# Side-chain replacements in a minibinder against sigma-70 region 2

The starting design was a helical minibinder of 87 residues, which laid its first, second and fourth helices against a largely helical target, sigma-70 region 2 from Chitinophaga.

Target sequence: MKRKVEQHNDKQLLRRLRTGDPNALNDAYRQYRVWLLVVATTYLTDEAEAKTLVEDFFIECWDKNLFKDVRVPLRTFLFKTLTERCKKQGIQINMYP

Starting design: PPLSREERRERLREALREIGEEDRSDDEKASELIRAIGRGYRAGLEAGRLEEVAEELRARLEASDGVPPSMVEVVQDAAAEFKAAIQ

Structure prediction before any mutation:
């Protein structure tokens, strides 16, 4: 079953991300970009804003060393952290002064 | 002199955008699928019918010609994470 191979890949990616390997950031982005876009467009209807949010999210994770403290599967971390950002941005977009 | 923090962030943004452009063969169709899947999941979340909507989306994608198999996997994986998050 493909799920077991993907879990092993996630552990290797997370380990590389923790050690600061910049190639791991690109590899993780290639692997998760489309999936993250689906998640972001669940909360944001504007595709351009969703793409920017996913980019900014990934950059911030790297810039602030957020991968270093991750204790859950990489996929779960990405999902939870991205959805929290999407909810905050969606509220701001839908709010009127 | 070394790149500033802001310059490093911009270089990373450019690299990520290049990766996104590499993945966008037939980009208009892929973008349409991503948006449709996202709207479906939003509707499912609002109505409390996420599992029903996820199955409908999976079935439609499997019945459609020209949909990449990876997109069907994305639907299944996203549904699993959303389901876990609402428990």
């Amino acid at each position: 079953m493909k799920r077991k191979v993907e879990q092993h890949n996630d552990k290797q990616l997370l380990r590389r991300l923790r050690t600061g390997d910049p190639n791991a950031l690109n590899d993780a982005y290639r692997q998760y970009r489309v999936w993250l876009l689906v998640v972001a467009t669940t909360y944001l209807t504007d595709e351009a804003e969703a793409k920017t949010l996913v980019e900014d999210f990934f950059i911030e994770c790297w810039d602030k060393n957020l991968f270093k403290d991750v204790r859950v599967p990489l996929r779960t971390f990405l999902f939870k952290t991205l959805t929290e950002r999407c909810k905050k941005q969606g509220i701001q977009i839908n709010m009127y002064p | 002199p070394p790149l500033s923090r802001e310059e490093r962030r911009e270089r990373l943004r450019e690299a990520l955008r290049e990766i996104g452009e590499e993945d966008r063969s037939d980009d208009e169709k892929a973008s349409e699928l991503i948006r449709a899947i996202g709207r479906g999941y939003r509707a499912g979340l609002e109505a409390g019918r996420l599992e029903e909507v996820a199955e409908e989306l999976r079935a439609r994608l499997e019945a459609s010609d020209g949909v990449p198999p990876s997109m069907v996997e994305v639907v299944q994986d996203a549904a699993a994470e959303f389901k876990a998050a609402i428990q």

Every structure and every statement about binding here came from computation rather than experiment.

On binder helix 1, Leu12, Leu16 and Ile19 covered a patch that included the target's Leu25, Tyr29 and Ile59, while neighboring arginines formed salt bridges with target Glu55, Asp56 and Asp63. Helix 2 set Ile34 and Ile37 against target Val38. Helix 4 brought Val74, Glu81 and Phe82 to an aromatic surface made by target Trp35, Tyr43 and Phe79. Each variant was compared with the current lead, initially this design, and all replacements were in the binder.

1. The first variant changed Arg17 to Lys and Asp77 to Val. Arg17 had formed a salt bridge with target Glu55, and Asp77 another with target Arg3, close to the like-charged target Glu6. Computed binding went down. The variant could not be placed reliably on the target, so disruption of those charge pairs was only a possible explanation.

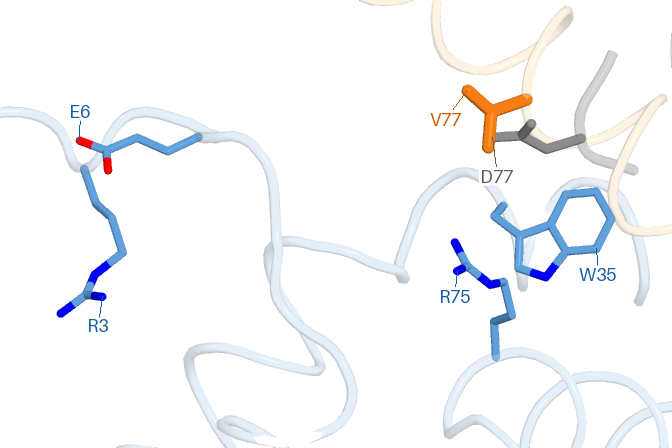
Asp77 to Val near target Arg3, Glu6, Trp35 and Arg75, with the old side chain gray, the new one orange and target residues blue. The close-ups each come from a single predicted structure, whose polar contacts are dashed; the discussion ignores those that don't recur across predictions.

2. Next came Leu16 to Phe, at a helix 1 position that rested on target Tyr29. The modelled interaction stayed about the same, and leucine was retained. The ring also reached target Leu25, Glu55, Phe58 and Ile59, but binder Ile34 lost its backbone hydrogen bond to target Thr41 and its contact with target Val34. Gains and losses may have cancelled.

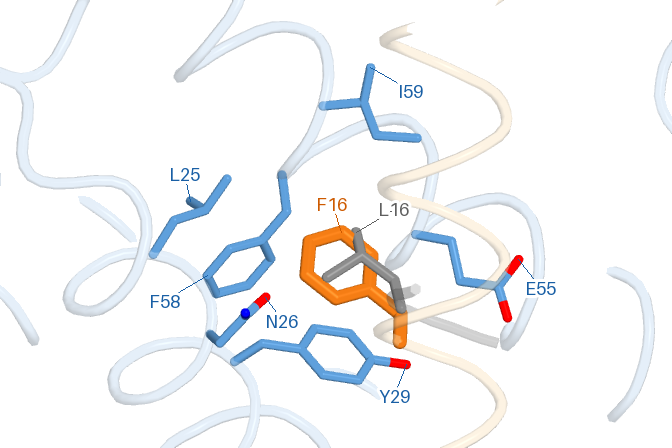
Leu16 to Phe among target Leu25, Tyr29, Glu55, Phe58 and Ile59.

3. Leu16 to Met was paired with Asp23 to Gln. The leucine had touched target Tyr29, and the aspartate, further along helix 1, had made a salt bridge with target Arg33. This variant was predicted to bind more tightly and became the current lead. Met16 contacted target Leu25, Tyr29, Phe58 and Ile59, while Gln23 hydrogen-bonded to target Arg33 and the backbone of target Arg30. Either the flexible methionine or the amide, which can both donate and accept hydrogen bonds, could have helped.

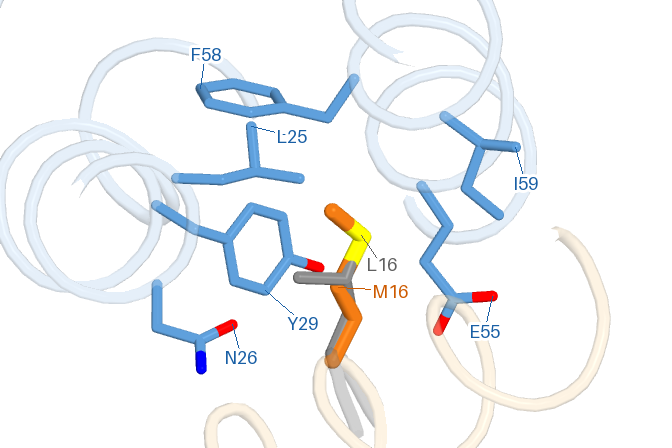
Leu16 to Met beside target Leu25, Tyr29, Phe58 and Ile59.

4. Asp26 to Glu in helix 1 came with Glu55 to Asp and Glu62 to Lys in helix 3. None of the old residues had touched the target consistently. Computed binding was essentially unchanged, and the lead stood. In a shifted pose, Glu26 met target Val34 and Lys62 met target Phe79, while binder Asp55 found no lasting partner. Charged side chains probably had little to gain from those nonpolar surfaces.

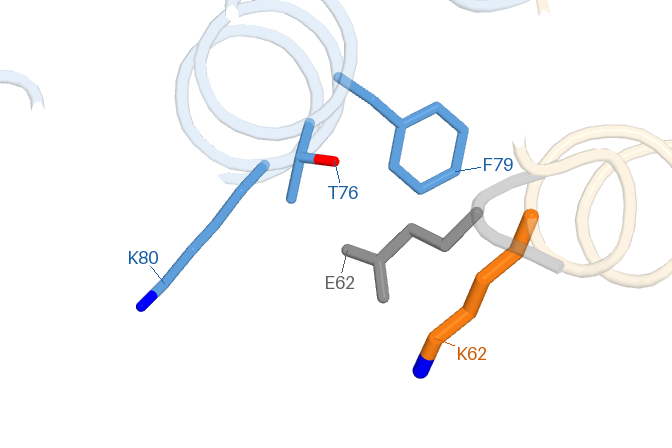
Glu62 to Lys with target Thr76, Phe79 and Lys80.

5. Tyr41 to His altered a helix 2 residue that only grazed target Thr42 in the current lead. The modelled interaction got stronger, and His41 was carried forward. The histidine itself merely brushed target Val38 and Thr42, but binder Arg42 and Leu45 now reached Ile93 in a target loop, and Arg42 hydrogen-bonded to the backbone of target Gln92. The smaller ring may have let that loop approach.

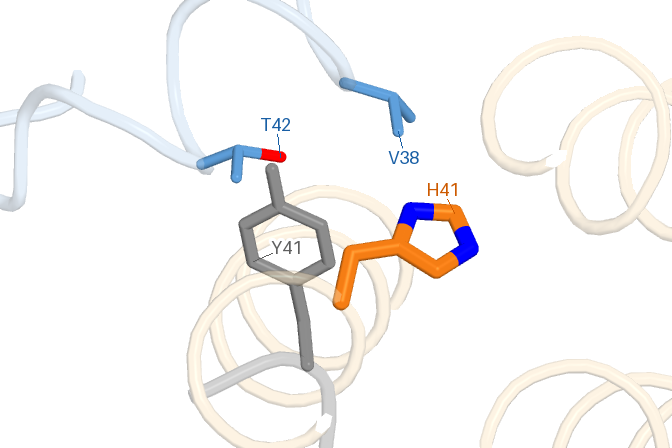
Tyr41 to His near target Val38 and Thr42, with the old binder laid onto the new pose.

6. Met16 to Leu restored the starting residue where methionine lay against target Tyr29, Phe58 and Ile59. The variant performed about equally in silico, so the lead kept methionine. Leucine touched the same residues, suggesting that either side chain suited this patch and, indirectly, that Gln23 had mattered more in variant 3.

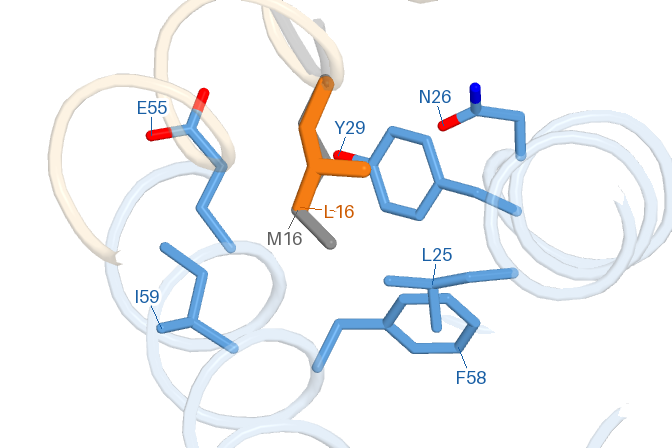
Met16 to Leu facing target Tyr29, Phe58 and Ile59.

7. This variant combined Gly20 to Tyr, Ala78 to Leu and Glu81 to Trp. Gly20 had skimmed target Arg33; on helix 4, Ala78 and Glu81 had both leaned on target Trp35, and Glu81 also on target Phe79. It was expected to be a weaker binder. The pose moved, Tyr20 and Leu78 made only glancing contacts, and Trp81 kept Phe79 but not Trp35. Binder Ile34 and Arg42 lost hydrogen bonds, so the combined bulk may have displaced helix 2 as well.

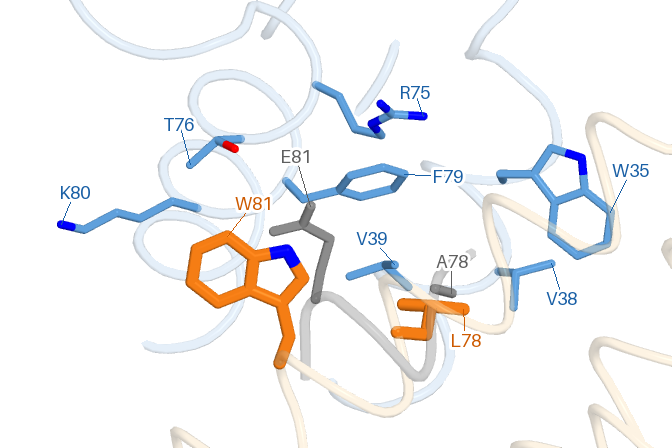
Glu81 to Trp and Ala78 to Leu near target Trp35, Val39, Arg75 and Phe79.

8. Leu45 to Arg, Asp77 to Ile and Glu81 to Arg came together. Leu45 had lain against target Ile93 and Met95, Asp77 near target Glu6, and Glu81 against target Trp35 and Phe79. The variant underperformed in silico. The binder shifted, and none of the new residues held a consistent contact. Lost packing at both the loop and the aromatic surface was a likely cause, though no single replacement could be blamed.

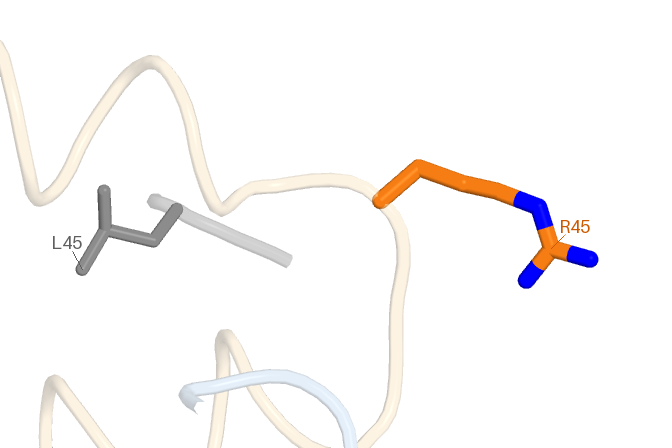
Leu45 to Arg, with the old binder laid onto the new pose and no target residue near enough to draw.

9. Ile37 to Leu rearranged the branching of a helix 2 side chain that sat on target Val38. Computed binding went down sharply. Leu37 only grazed target Thr42, the pose changed, and binder Ile34 lost both its packing against target Leu37 and its hydrogen bond to target Thr41. Since the two side chains are isomers, this spot apparently depended on shape as well as hydrophobicity.

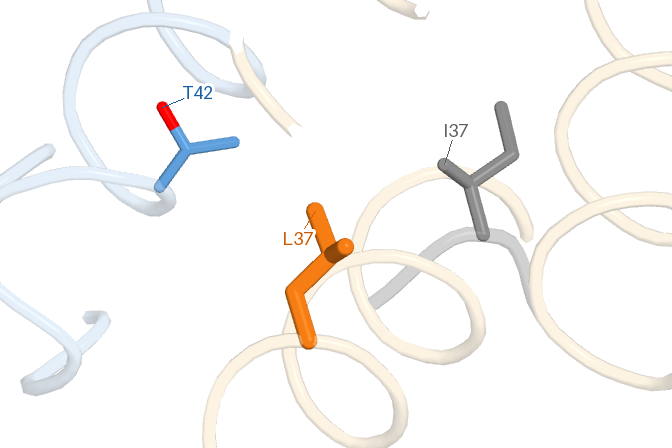
Ile37 to Leu near target Thr42, with the old binder superimposed on the new pose.

10. Leu45 to Met changed the residue lying against Ile93 and Met95 of the target loop. The variant was predicted to bind more weakly. Met45 settled on target Thr42 instead, and other loop contacts went too, those of binder Arg42 with target Gln92 and binder Ile86 with target Met95. Leucine's branched tip probably held the loop better than a flexible, unbranched chain.

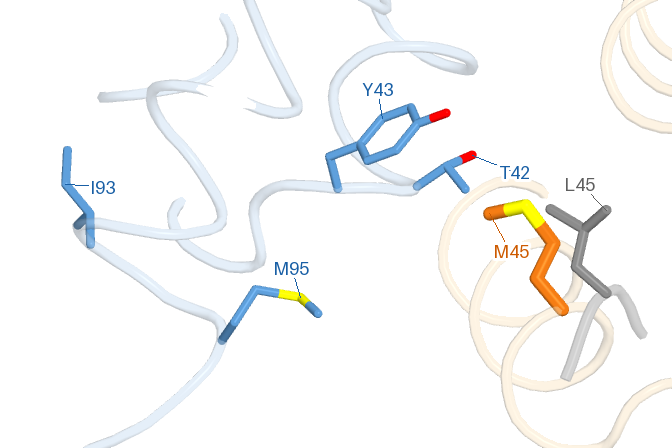
Leu45 to Met with target Thr42, Tyr43, Ile93 and Met95.

11. Arg35 to Glu reversed the charge of a helix 2 residue that lay against target Glu47. The modelled interaction got weaker. Glu35 still touched Glu47, putting negative charges side by side, and their repulsion was the simplest explanation. Binder Arg42 also lost contact with target Ile93.

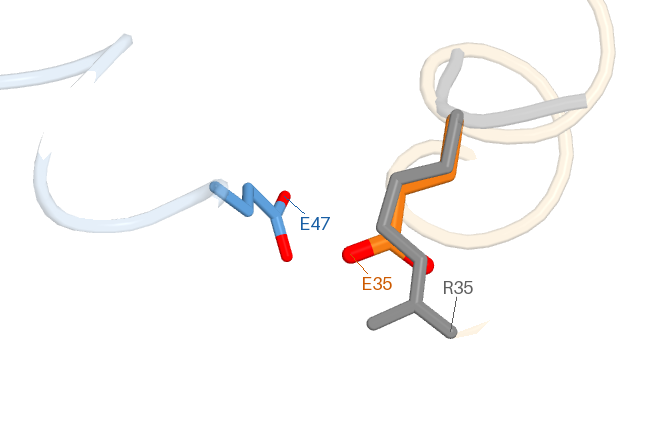
Arg35 to Glu beside target Glu47.

12. Met16 to Phe was combined with Leu45 to Ile. Met16 had contacted target Tyr29, Phe58 and Ile59, and Leu45 target Ile93 and Met95. Computed binding went down. Both new residues kept those partners and Phe16 added target Leu25, although binder Arg42 came away from Ile93, so the contacts explained little. The earlier tolerance of Phe16 cast suspicion on Ile45, but that replacement was not tested alone.

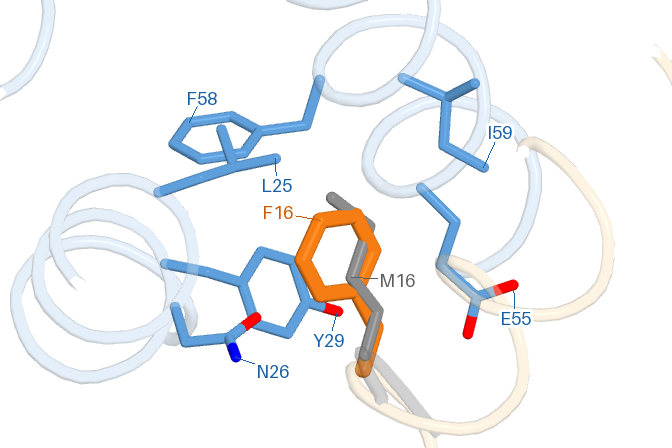
Met16 to Phe among target Leu25, Tyr29, Phe58 and Ile59.

13. The next variant carried Gln23 to Lys, Asp77 to Trp and Phe82 to Gln. Gln23 had hydrogen-bonded to target Arg30 and Arg33, Asp77 had been near target Glu6, and Phe82 had nestled among target Val39, Thr42, Tyr43 and Phe79. It was expected to be a much weaker binder. In an altered pose, Lys23 scarcely reached Arg33, Trp77 lay on Phe79, and Gln82 had no stable partner. Losing the ring at 82 and bringing a positive charge toward Arg33 could both have contributed.

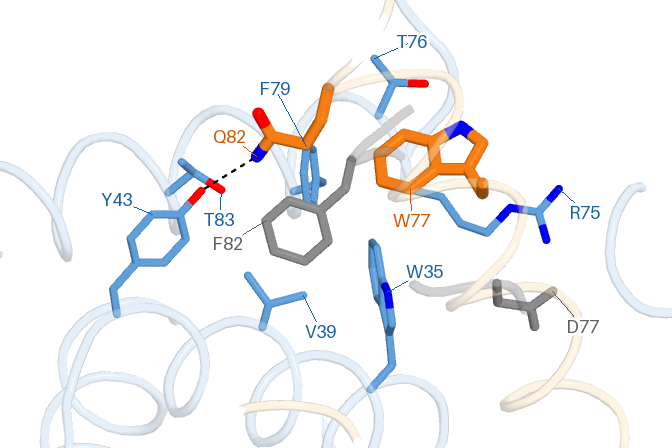
Phe82 to Gln and Asp77 to Trp near target Trp35, Val39, Tyr43 and Phe79.

14. Arg35 to Pro again replaced the residue resting on target Glu47. The variant outperformed the current lead in silico and took its place. Pro35 kept that contact, and binder Phe82 gained target Met95, although binder Ile34 lost its hydrogen bond to target Thr41. A positive charge was evidently unnecessary here. Proline often distorts helices and may have adjusted this one usefully, but the contacts gave no clear reason.

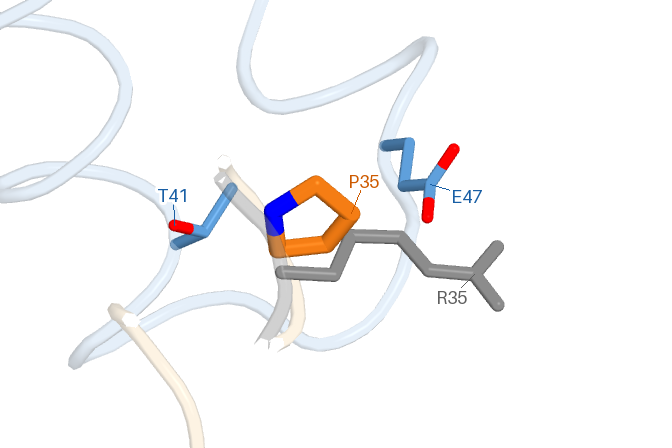
Arg35 to Pro with target Thr41 and Glu47.

15. Arg9 to Ser shortened a helix 1 residue that had lain along target Ile59 and formed a salt bridge with target Asp63. The modelled interaction got weaker. Ser9 managed a hydrogen bond to Asp63 but no longer reached Ile59, and binder Arg17 lost its salt bridge with target Glu55. This acidic edge seemed to favor arginine's length and charge together.

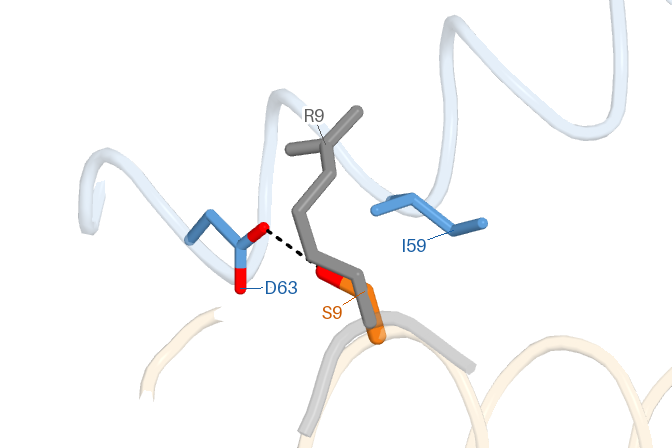
Arg9 to Ser near target Ile59 and Asp63.

16. Ala78 to Val enlarged a small helix 4 residue touching target Trp35. Computed binding held roughly level, and alanine stayed. Val78 additionally reached target Val38 and Val39, while binder Phe82 lost Val39, so the valine may simply have taken over packing that its neighbor had supplied.

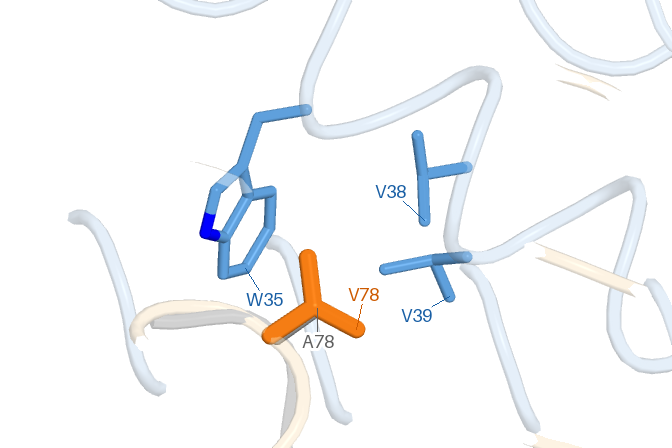
Ala78 to Val facing target Trp35, Val38 and Val39.

17. Gln23 to Val, Arg42 to Glu and Leu45 to Arg were made together. Gln23 had hydrogen-bonded to target Arg30 and Arg33, Arg42 had touched target Thr42 and bonded to the backbone of target Tyr43, and Leu45 had met target Ile93 and Met95. The variant underperformed by a wide margin in silico. No dependable pose emerged, so the loss of those hydrogen bonds and loop contacts could only be inferred from the chemistry.

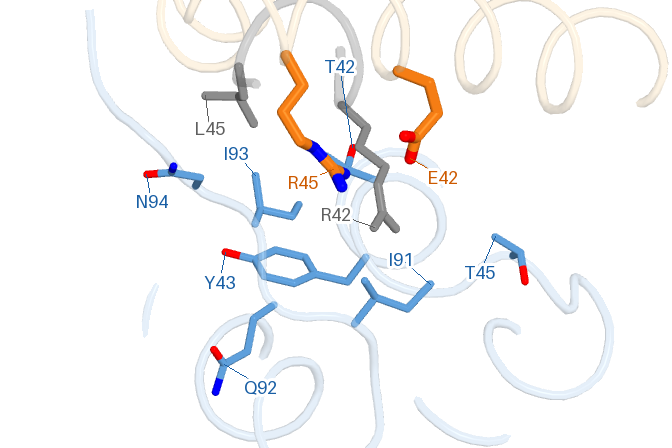
Arg42 to Glu and Leu45 to Arg near target Thr42, Tyr43, Gln92 and Ile93, with the variant laid onto the earlier design's pose.

18. Leu45 to Arg was then made alone, at the contact with target Ile93 and Met95. This variant was predicted to bind far more weakly. Arg45 only brushed target Tyr43, binder Ile34 lost target Val34 and Leu37, and binder Pro35 left target Glu47. This replacement was thus enough for a large predicted loss, probably because a charged group could not substitute for leucine against the nonpolar loop residues.

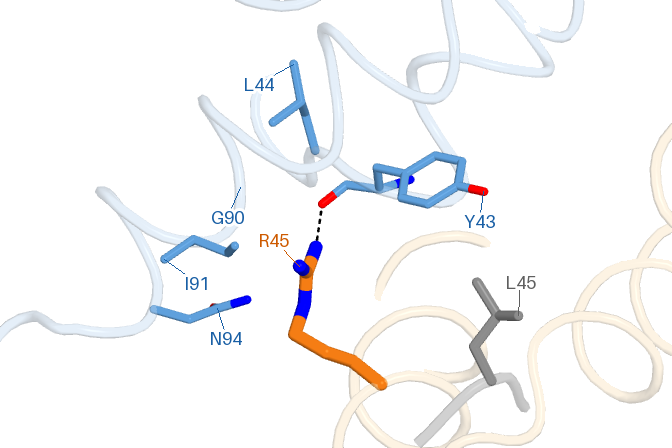
Leu45 to Arg near target Tyr43, Leu44, Ile91 and Asn94, with the old binder laid onto the new pose.

19. Met16 to Leu came with His41 to Leu and Ser70 to Tyr. Met16 had rested on target Tyr29, Phe58 and Ile59, His41 had skimmed target Val38 and Thr42, and Ser70 on helix 4 had lacked a regular partner. Computed binding went up, and all three were kept. Leu16 and Leu41 matched their predecessors' contacts, and Tyr70 grazed target Val34. Binder Ile34 regained its hydrogen bond to target Thr41, and binder Asp77 settled against target Trp35 and Arg75. The benefit may therefore have been indirect, and could not be assigned to one replacement.

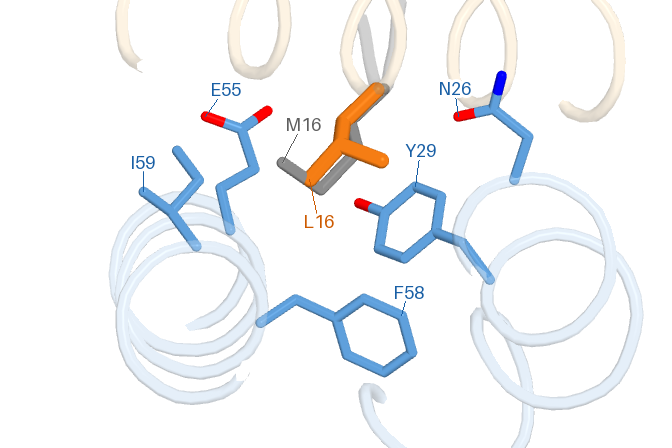
Met16 to Leu with target Asn26, Tyr29, Glu55, Phe58 and Ile59.

Variant 19 was the best design overall, with a confidently modelled interface and far stronger predicted binding than the start. It differed from the start by Asp23 to Gln, Arg35 to Pro, Tyr41 to Leu and Ser70 to Tyr.

Final design: PPLSREERRERLREALREIGEEQRSDDEKASELIPAIGRGLRAGLEAGRLEEVAEELRARLEASDGVPPYMVEVVQDAAAEFKAAIQ

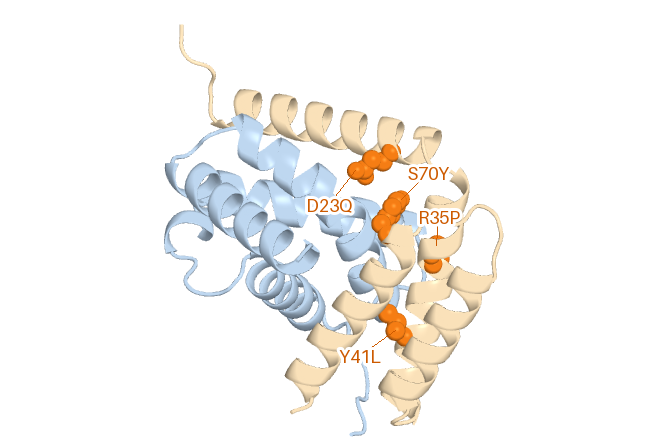
The whole final complex, with the target pale blue, the binder pale orange and side chains that differ from the start as orange spheres.

On binder helix 1, the predictions favored nonpolar residues at 12, 16 and 19 over the patch around target Tyr29 and Ile59, with leucine, methionine and phenylalanine all tolerated at 16. Arginines at 5, 9, 13 and 17 matched the target's acidic edge, and glutamine at 23 supplied hydrogen bonds to target Arg30 and Arg33.

On helix 2, they favored precise shapes: Ile34 and Ile37 against target Val38, Arg42 reaching the target backbone, and Leu45 against the loop's Ile93 and Met95. The better designs had proline at 35 and something smaller than tyrosine at 41. On helix 4, they retained Val74, Glu81 and Phe82 against the target's aromatic residues, a small side chain at 78, and, in the final design, salt bridges from Asp77 and Glu81 to target Arg75.

The predictions argued most clearly against leucine at 37 and arginine at 45, and also against methionine at 45, glutamate at 35 and serine at 9. Crowding helix 4 and removing the Phe82 ring looked unfavorable too, though both were seen only alongside other replacements.